Replacements in a minibinder against a DUF3842 family protein

The target is a DUF3842 family protein from Sporolactobacillus.

Target sequence: MKIAVMDGQGAGLGQTLIKKMRQNLPGDWIIIALGTNTCGTSKMVRSGATIGMSGEKAFCAFCRREAIDCIIAPIGILQPGSIHGEITESMTHAFTQLSCKKYILPVHHPKLLIPCTADIPIKQFIDDIITDLKKVCS

Starting minibinder: SIKERLEKLYDIVLDMQFDLIDILTIIRDEEEEEDDDDDKEKLEKLKKKVIEEQNVLEKFNEKLEKMIEKEEEKEKQ

All structures and changes in binding described here are computed predictions, unconfirmed by measurement.

1. Problem: What does p.Gln54His, in the binder's second helix, do? Solution: The design is predicted to bind more tightly and becomes the parent for the next step. Glutamine rested against target Ile51 alone, whereas histidine also reaches Met53. Its flat ring probably covers this nonpolar patch better. Elsewhere, binder Leu24 shifts from target Ile30 to Ile51, and binder Glu62 loses a hydrogen bond to target Thr38.

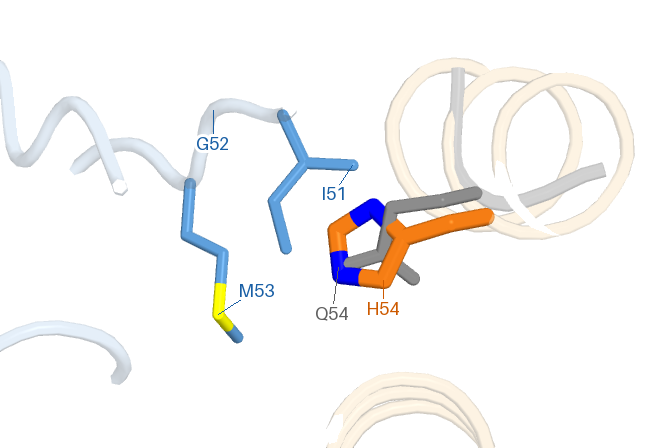
Binder p.Gln54His beside target Ile51, Gly52 and Met53, with the old side chain gray, the new one orange and target residues blue. Each close-up shows one of several predicted models, with close polar atoms joined by dashes; the discussion ignores those that don't recur across predictions.

2. Problem: How does p.Tyr10His, in the first helix, fare? Solution: It ranks level with the parent, which stays. Both rings lie against target Lys57, suggesting that this contact does not specifically need tyrosine.

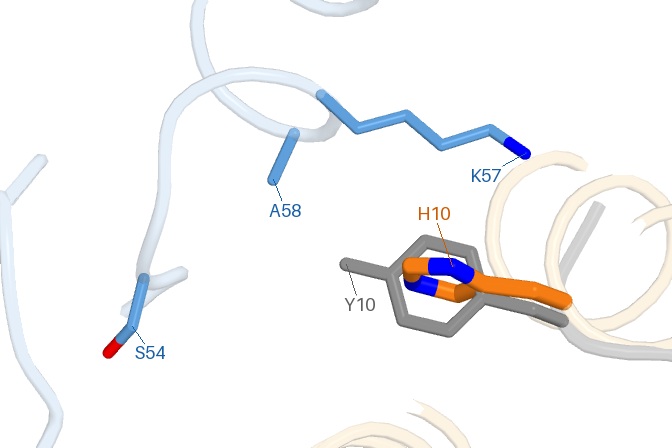
Binder p.Tyr10His near target Ser54, Lys57 and Ala58.

3. Problem: What follows from p.Gln17Arg in the first helix? Solution: Predicted binding is weaker, so the replacement is dropped. Arginine gives up glutamine's contact with target Met53 and hydrogen-bonds to the Gly52 backbone. Binder His54 and Glu58 also lose Met53, and binder Leu14 loses target Ala58. One hydrogen bond apparently cannot repay so much lost packing.

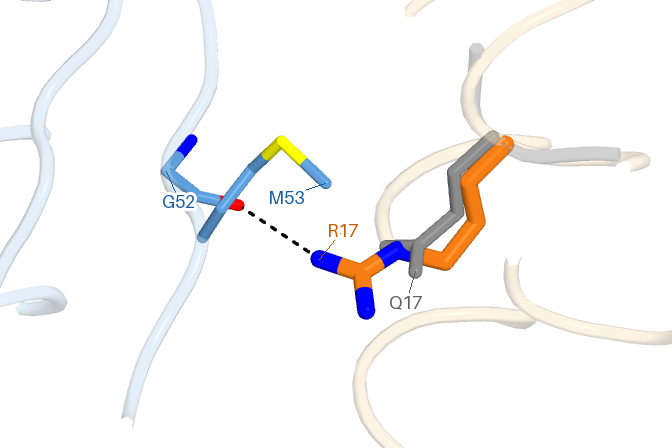
Binder p.Gln17Arg near target Gly52 and Met53.

4. Problem: How do p.Tyr10Phe and p.Asp22Ser, both in the first helix, compare with the parent? Solution: They score about the same and are not kept. Phenylalanine still meets target Lys57 without the hydroxyl. Serine makes no lasting contact, removing both a salt bridge to target Arg65 and a likely repulsion from Glu66, effects that may cancel.

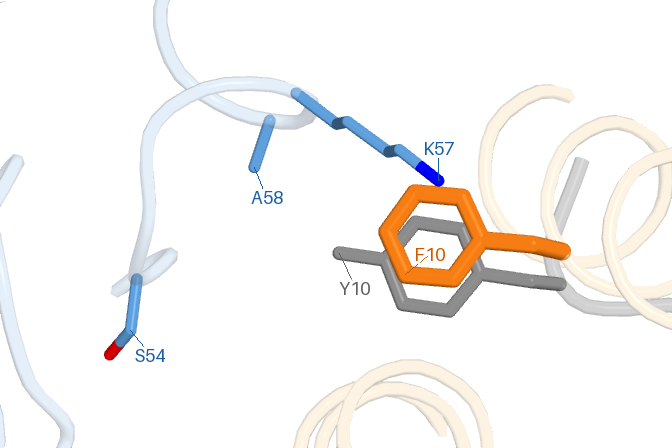
Binder p.Tyr10Phe near target Ser54, Lys57 and Ala58.

5. Problem: What happens with p.Phe18Asp and p.Leu24Val in the first helix? Solution: The pair is predicted to impair binding severely and is discarded. Phenylalanine nestled among target Met53, Ala61, Phe62, Arg65 and Glu66. Aspartate keeps only the last two and brings a negative charge near Glu66. Valine loses leucine's contact with target Ile51 and only grazes Ile30. Both remove nonpolar packing, so either could contribute.

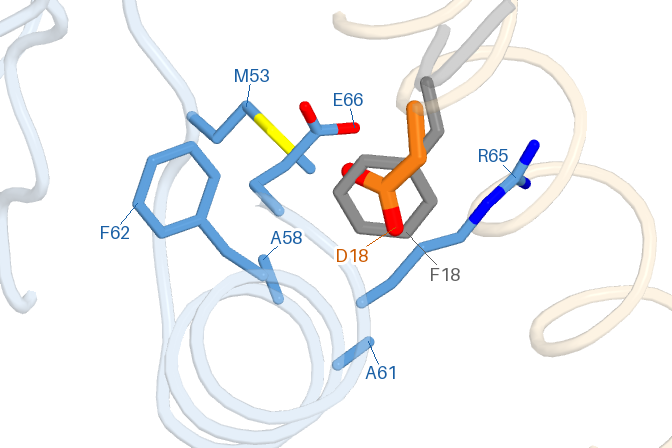
Binder p.Phe18Asp amid target Met53, Ala58, Ala61, Phe62, Arg65 and Glu66.

6. Problem: What is the effect of p.Ile21Lys in the first helix with p.Ile51Phe in the second? Solution: The design ranks far lower, and the parent stands. Lysine retains contact with target Ile51 and Glu66, adding a salt bridge to the latter, but approaches the positive Lys2. Phenylalanine keeps target Ile51 and trades Thr50 for Val45. Binder Thr25 and Arg28 lose their hydrogen bonds to target Lys2 and Met1. Added charge, added bulk or both may unsettle the fit.

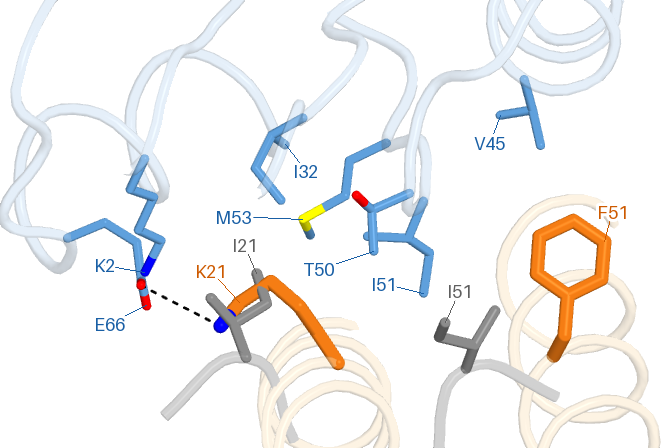
Binder p.Ile21Lys and p.Ile51Phe near target Lys2, Val45, Thr50, Ile51 and Glu66.

7. Problem: Does p.Arg28Gln, late in the first helix, alter predicted binding? Solution: Not appreciably, and the parent is retained. Glutamine still leans on target Ile30, while the hydrogen bond moves from the backbone of Met1 to that of Asp28. A neutral hydrogen-bond donor seems to serve as well as a charged one.

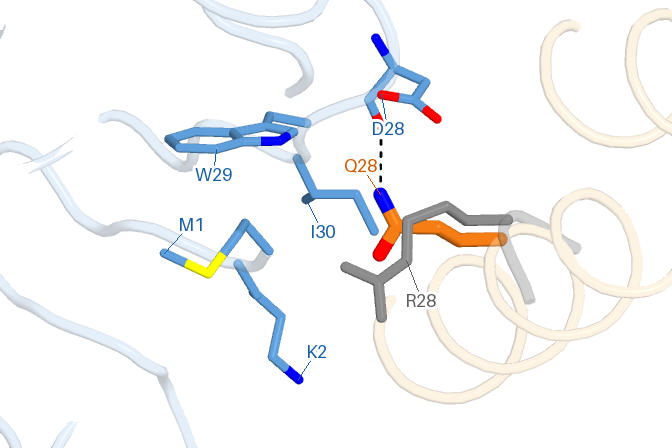
Binder p.Arg28Gln near target Met1, Asp28 and Ile30.

8. Problem: How does p.Phe18Trp, midway along the first helix, fare? Solution: It is predicted to bind much more weakly and is set aside. Tryptophan keeps target Met53, Ala61, Phe62 and Arg65, losing only Glu66. That alone hardly explains so large a drop, but the bigger ring may fit poorly in a site that suits phenylalanine.

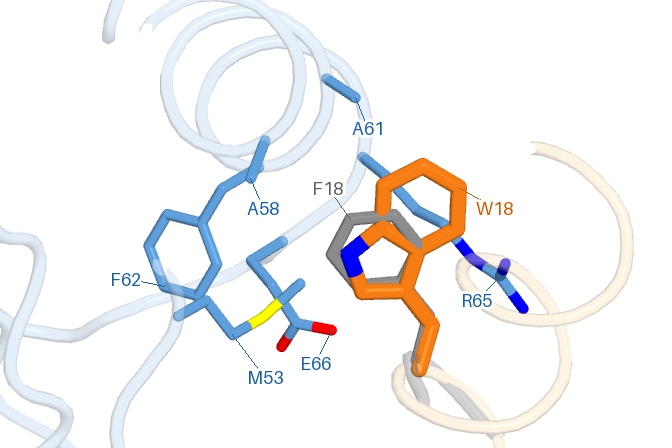
Binder p.Phe18Trp amid target Met53, Ala58, Ala61, Phe62, Arg65 and Glu66.

9. Problem: What comes of p.Tyr10Trp with p.Phe18Tyr in the first helix? Solution: The pair scores far below the parent and is dropped. Tryptophan leaves target Lys57 and merely brushes Ser54. Tyr18 gains hydrogen bonds to the backbone of target Ala58 and Phe62 but loses contact with Glu66. Burying its hydroxyl may be costly, though the two effects cannot be separated.

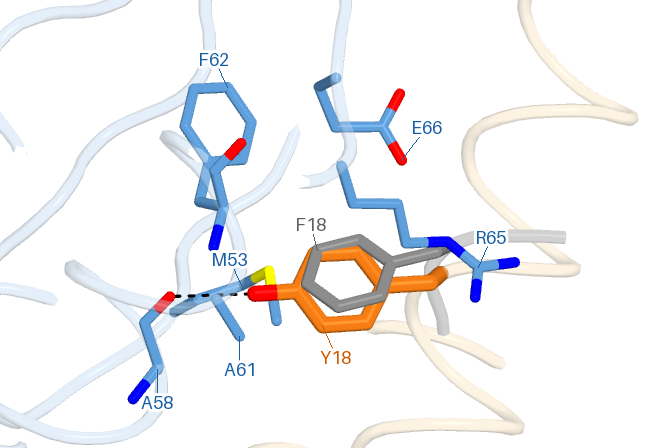
Binder p.Phe18Tyr amid target Met53, Ala58, Ala61, Phe62, Arg65 and Glu66.

10. Problem: What do p.Phe18Val in the first helix and p.Glu58Asp in the second do together? Solution: They are predicted to impair binding, so neither is kept. Valine no longer reaches target Ala61 or Phe62. Glutamate lay against target Met53 and hydrogen-bonded to both the backbone and side chain of Ser54, whereas aspartate scarcely reaches either residue. Both new side chains may be too short.

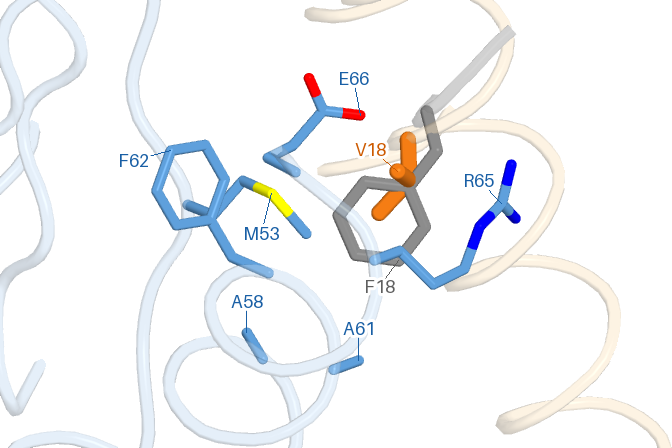
Binder p.Phe18Val amid target Met53, Ala58, Ala61, Phe62, Arg65 and Glu66.

11. Problem: How does the design respond to p.Ile27Val and p.Glu32Asn, toward the end of the first helix? Solution: It ranks higher and becomes the parent, carrying both replacements alongside His54. Neither side chain at position 27 holds a target contact. Glu32 sat near the similarly charged target Asp28, while neutral asparagine touches it and forms a hydrogen bond. Binder Arg28 also gains a hydrogen bond to that residue's backbone. Turning repulsion into attraction is a plausible cause, although neither replacement is tested alone.

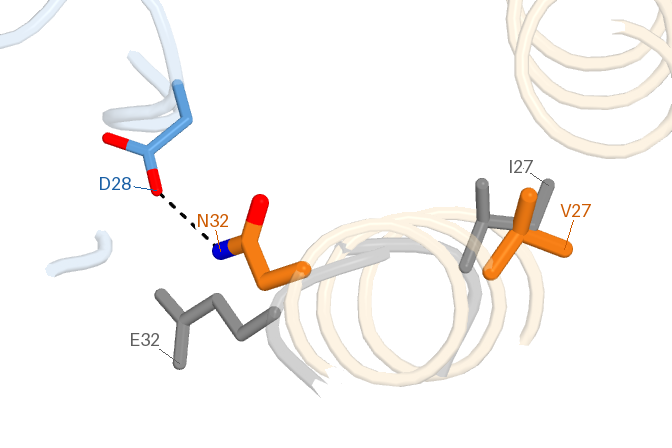
Binder p.Glu32Asn and p.Ile27Val, shown with target Asp28.

12. Problem: What is the result of p.Asp22Ser in the first helix with p.Asp36Ser in the connecting loop? Solution: Predicted binding is essentially unchanged, and the parent stays. Ser22 removes a negative charge near target Glu66 but forms no stable contact, and position 36 has none before or after. Relieving repulsion apparently does not always pay.

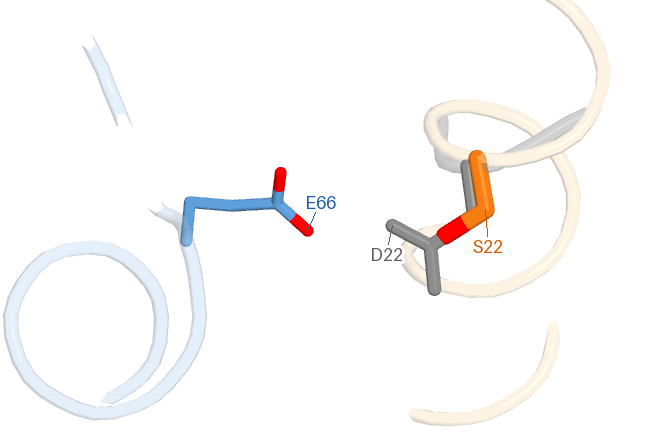
Binder p.Asp22Ser near target Glu66.

13. Problem: How does the loop replacement p.Asp36Ser fare with p.Glu69Asp in the second helix? Solution: The design ranks alongside the parent and is not adopted. Neither position engages the target with either side chain, which probably explains the indifference.

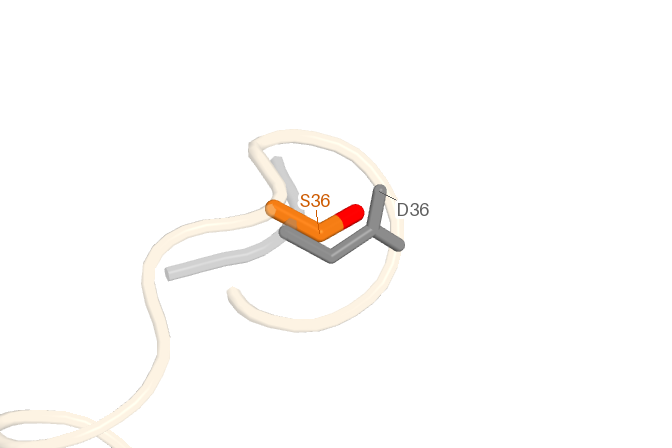
Binder p.Asp36Ser, with no target residue close enough to draw.

14. Problem: What about p.Lys48Arg and p.Asn55Ser in the second helix? Solution: They score on a par with the parent, which remains. One preserves a positive charge and the other a small polar group, and neither position makes a sustained target contact before or after.

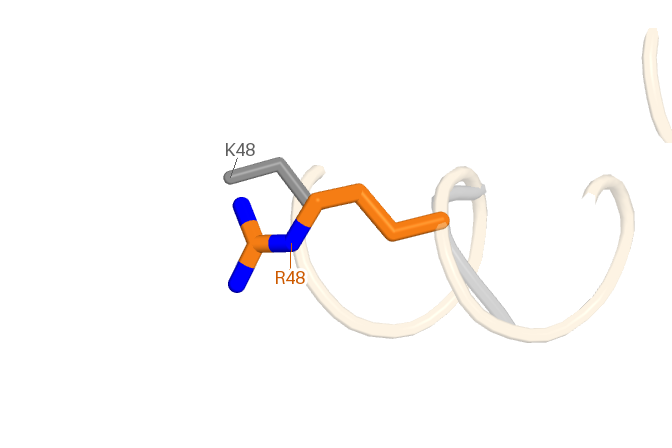
Binder p.Lys48Arg, with no target residue close enough to draw.

15. Problem: What do p.Asp15Glu and p.Phe18Tyr do in the first helix? Solution: The design is predicted to bind more weakly and is dropped. Glutamate preserves the salt bridge to target Arg65. Tyrosine keeps all of phenylalanine's partners and adds hydrogen bonds to the backbone of target Ala58 and Phe62. The contacts do not explain the decline. As in step 9, a buried hydroxyl is a suspect, but tyrosine is again not tested alone.

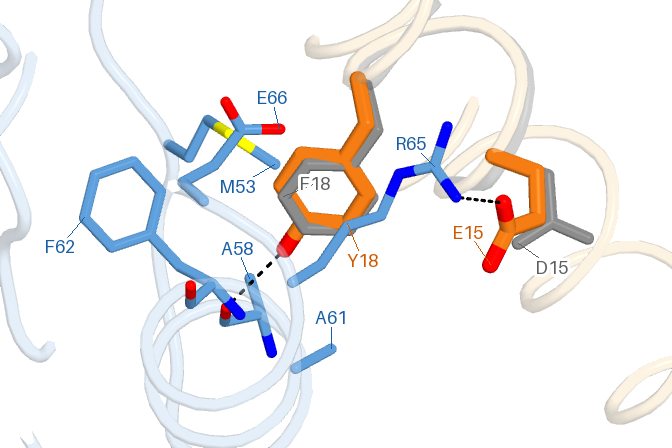
Binder p.Phe18Tyr and p.Asp15Glu near target Met53, Ala58, Ala61, Phe62, Arg65 and Glu66.

16. Problem: How does p.Ile51Thr, in the second helix, compare? Solution: It scores below the parent and is not kept. Isoleucine covered target Thr50 and Ile51, while threonine meets only Ile51. A smaller, more polar side chain probably covers this largely nonpolar surface less well.

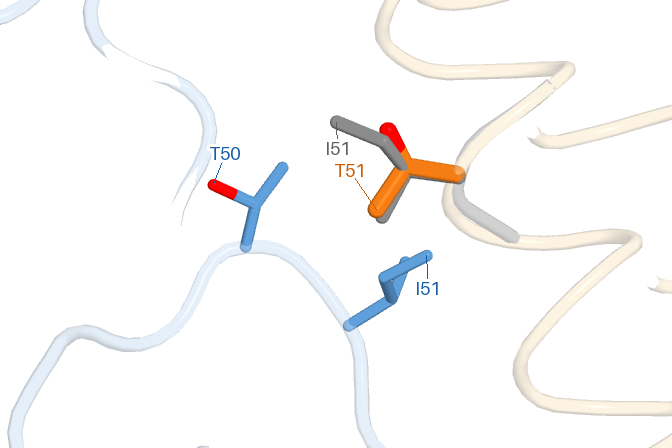
Binder p.Ile51Thr near target Thr50 and Ile51.

The best design overall comes from step 11 and carries p.Ile27Val, p.Glu32Asn and p.Gln54His. It ranks far higher than the starting minibinder, and its interface is predicted with confidence.

Final sequence: SIKERLEKLYDIVLDMQFDLIDILTIVRDEENEEDDDDDKEKLEKLKKKVIEEHNVLEKFNEKLEKMIEKEEEKEKQ

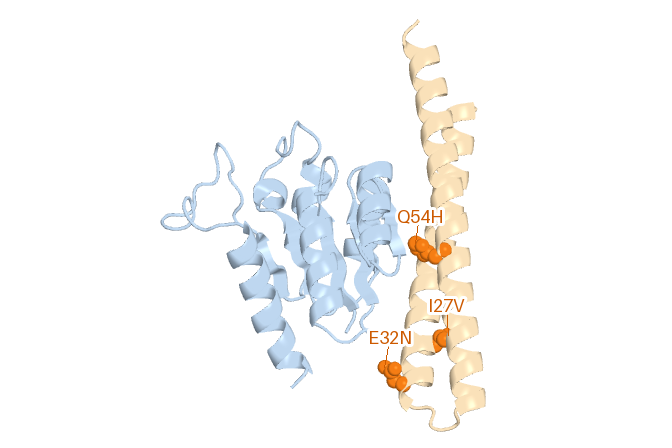
The final complex, with the target pale blue, the binder pale orange and side chains that differ from the start as orange spheres.

The predictions favor a binder that covers the target's nonpolar surface around Ile51, Met53, Ala61 and Phe62. Binder Phe18 is central: tryptophan alone ranks much lower, and every pair that includes another replacement there also falls. Around it, the preferred residues are nonpolar Ile21 and Ile51, uncharged Gln17, and a histidine at position 54 that spans target Ile51 and Met53.

Toward the edges, the favored design has a long Glu58 reaching target Ser54, binder Asp11 and Asp15 pairing with target Lys57 and Arg65, and a neutral hydrogen-bonding residue at position 32 facing target Asp28. Binder position 10 accepts tyrosine, phenylalanine or histidine, and position 28 arginine or glutamine. The replacements tried at 22, 36, 48, 55 and 69 matter little. The predictions argue against adding charge to the nonpolar center, shortening the side chains that cover it, or enlarging the ring at position 18, even when a new hydrogen bond or salt bridge comes in return.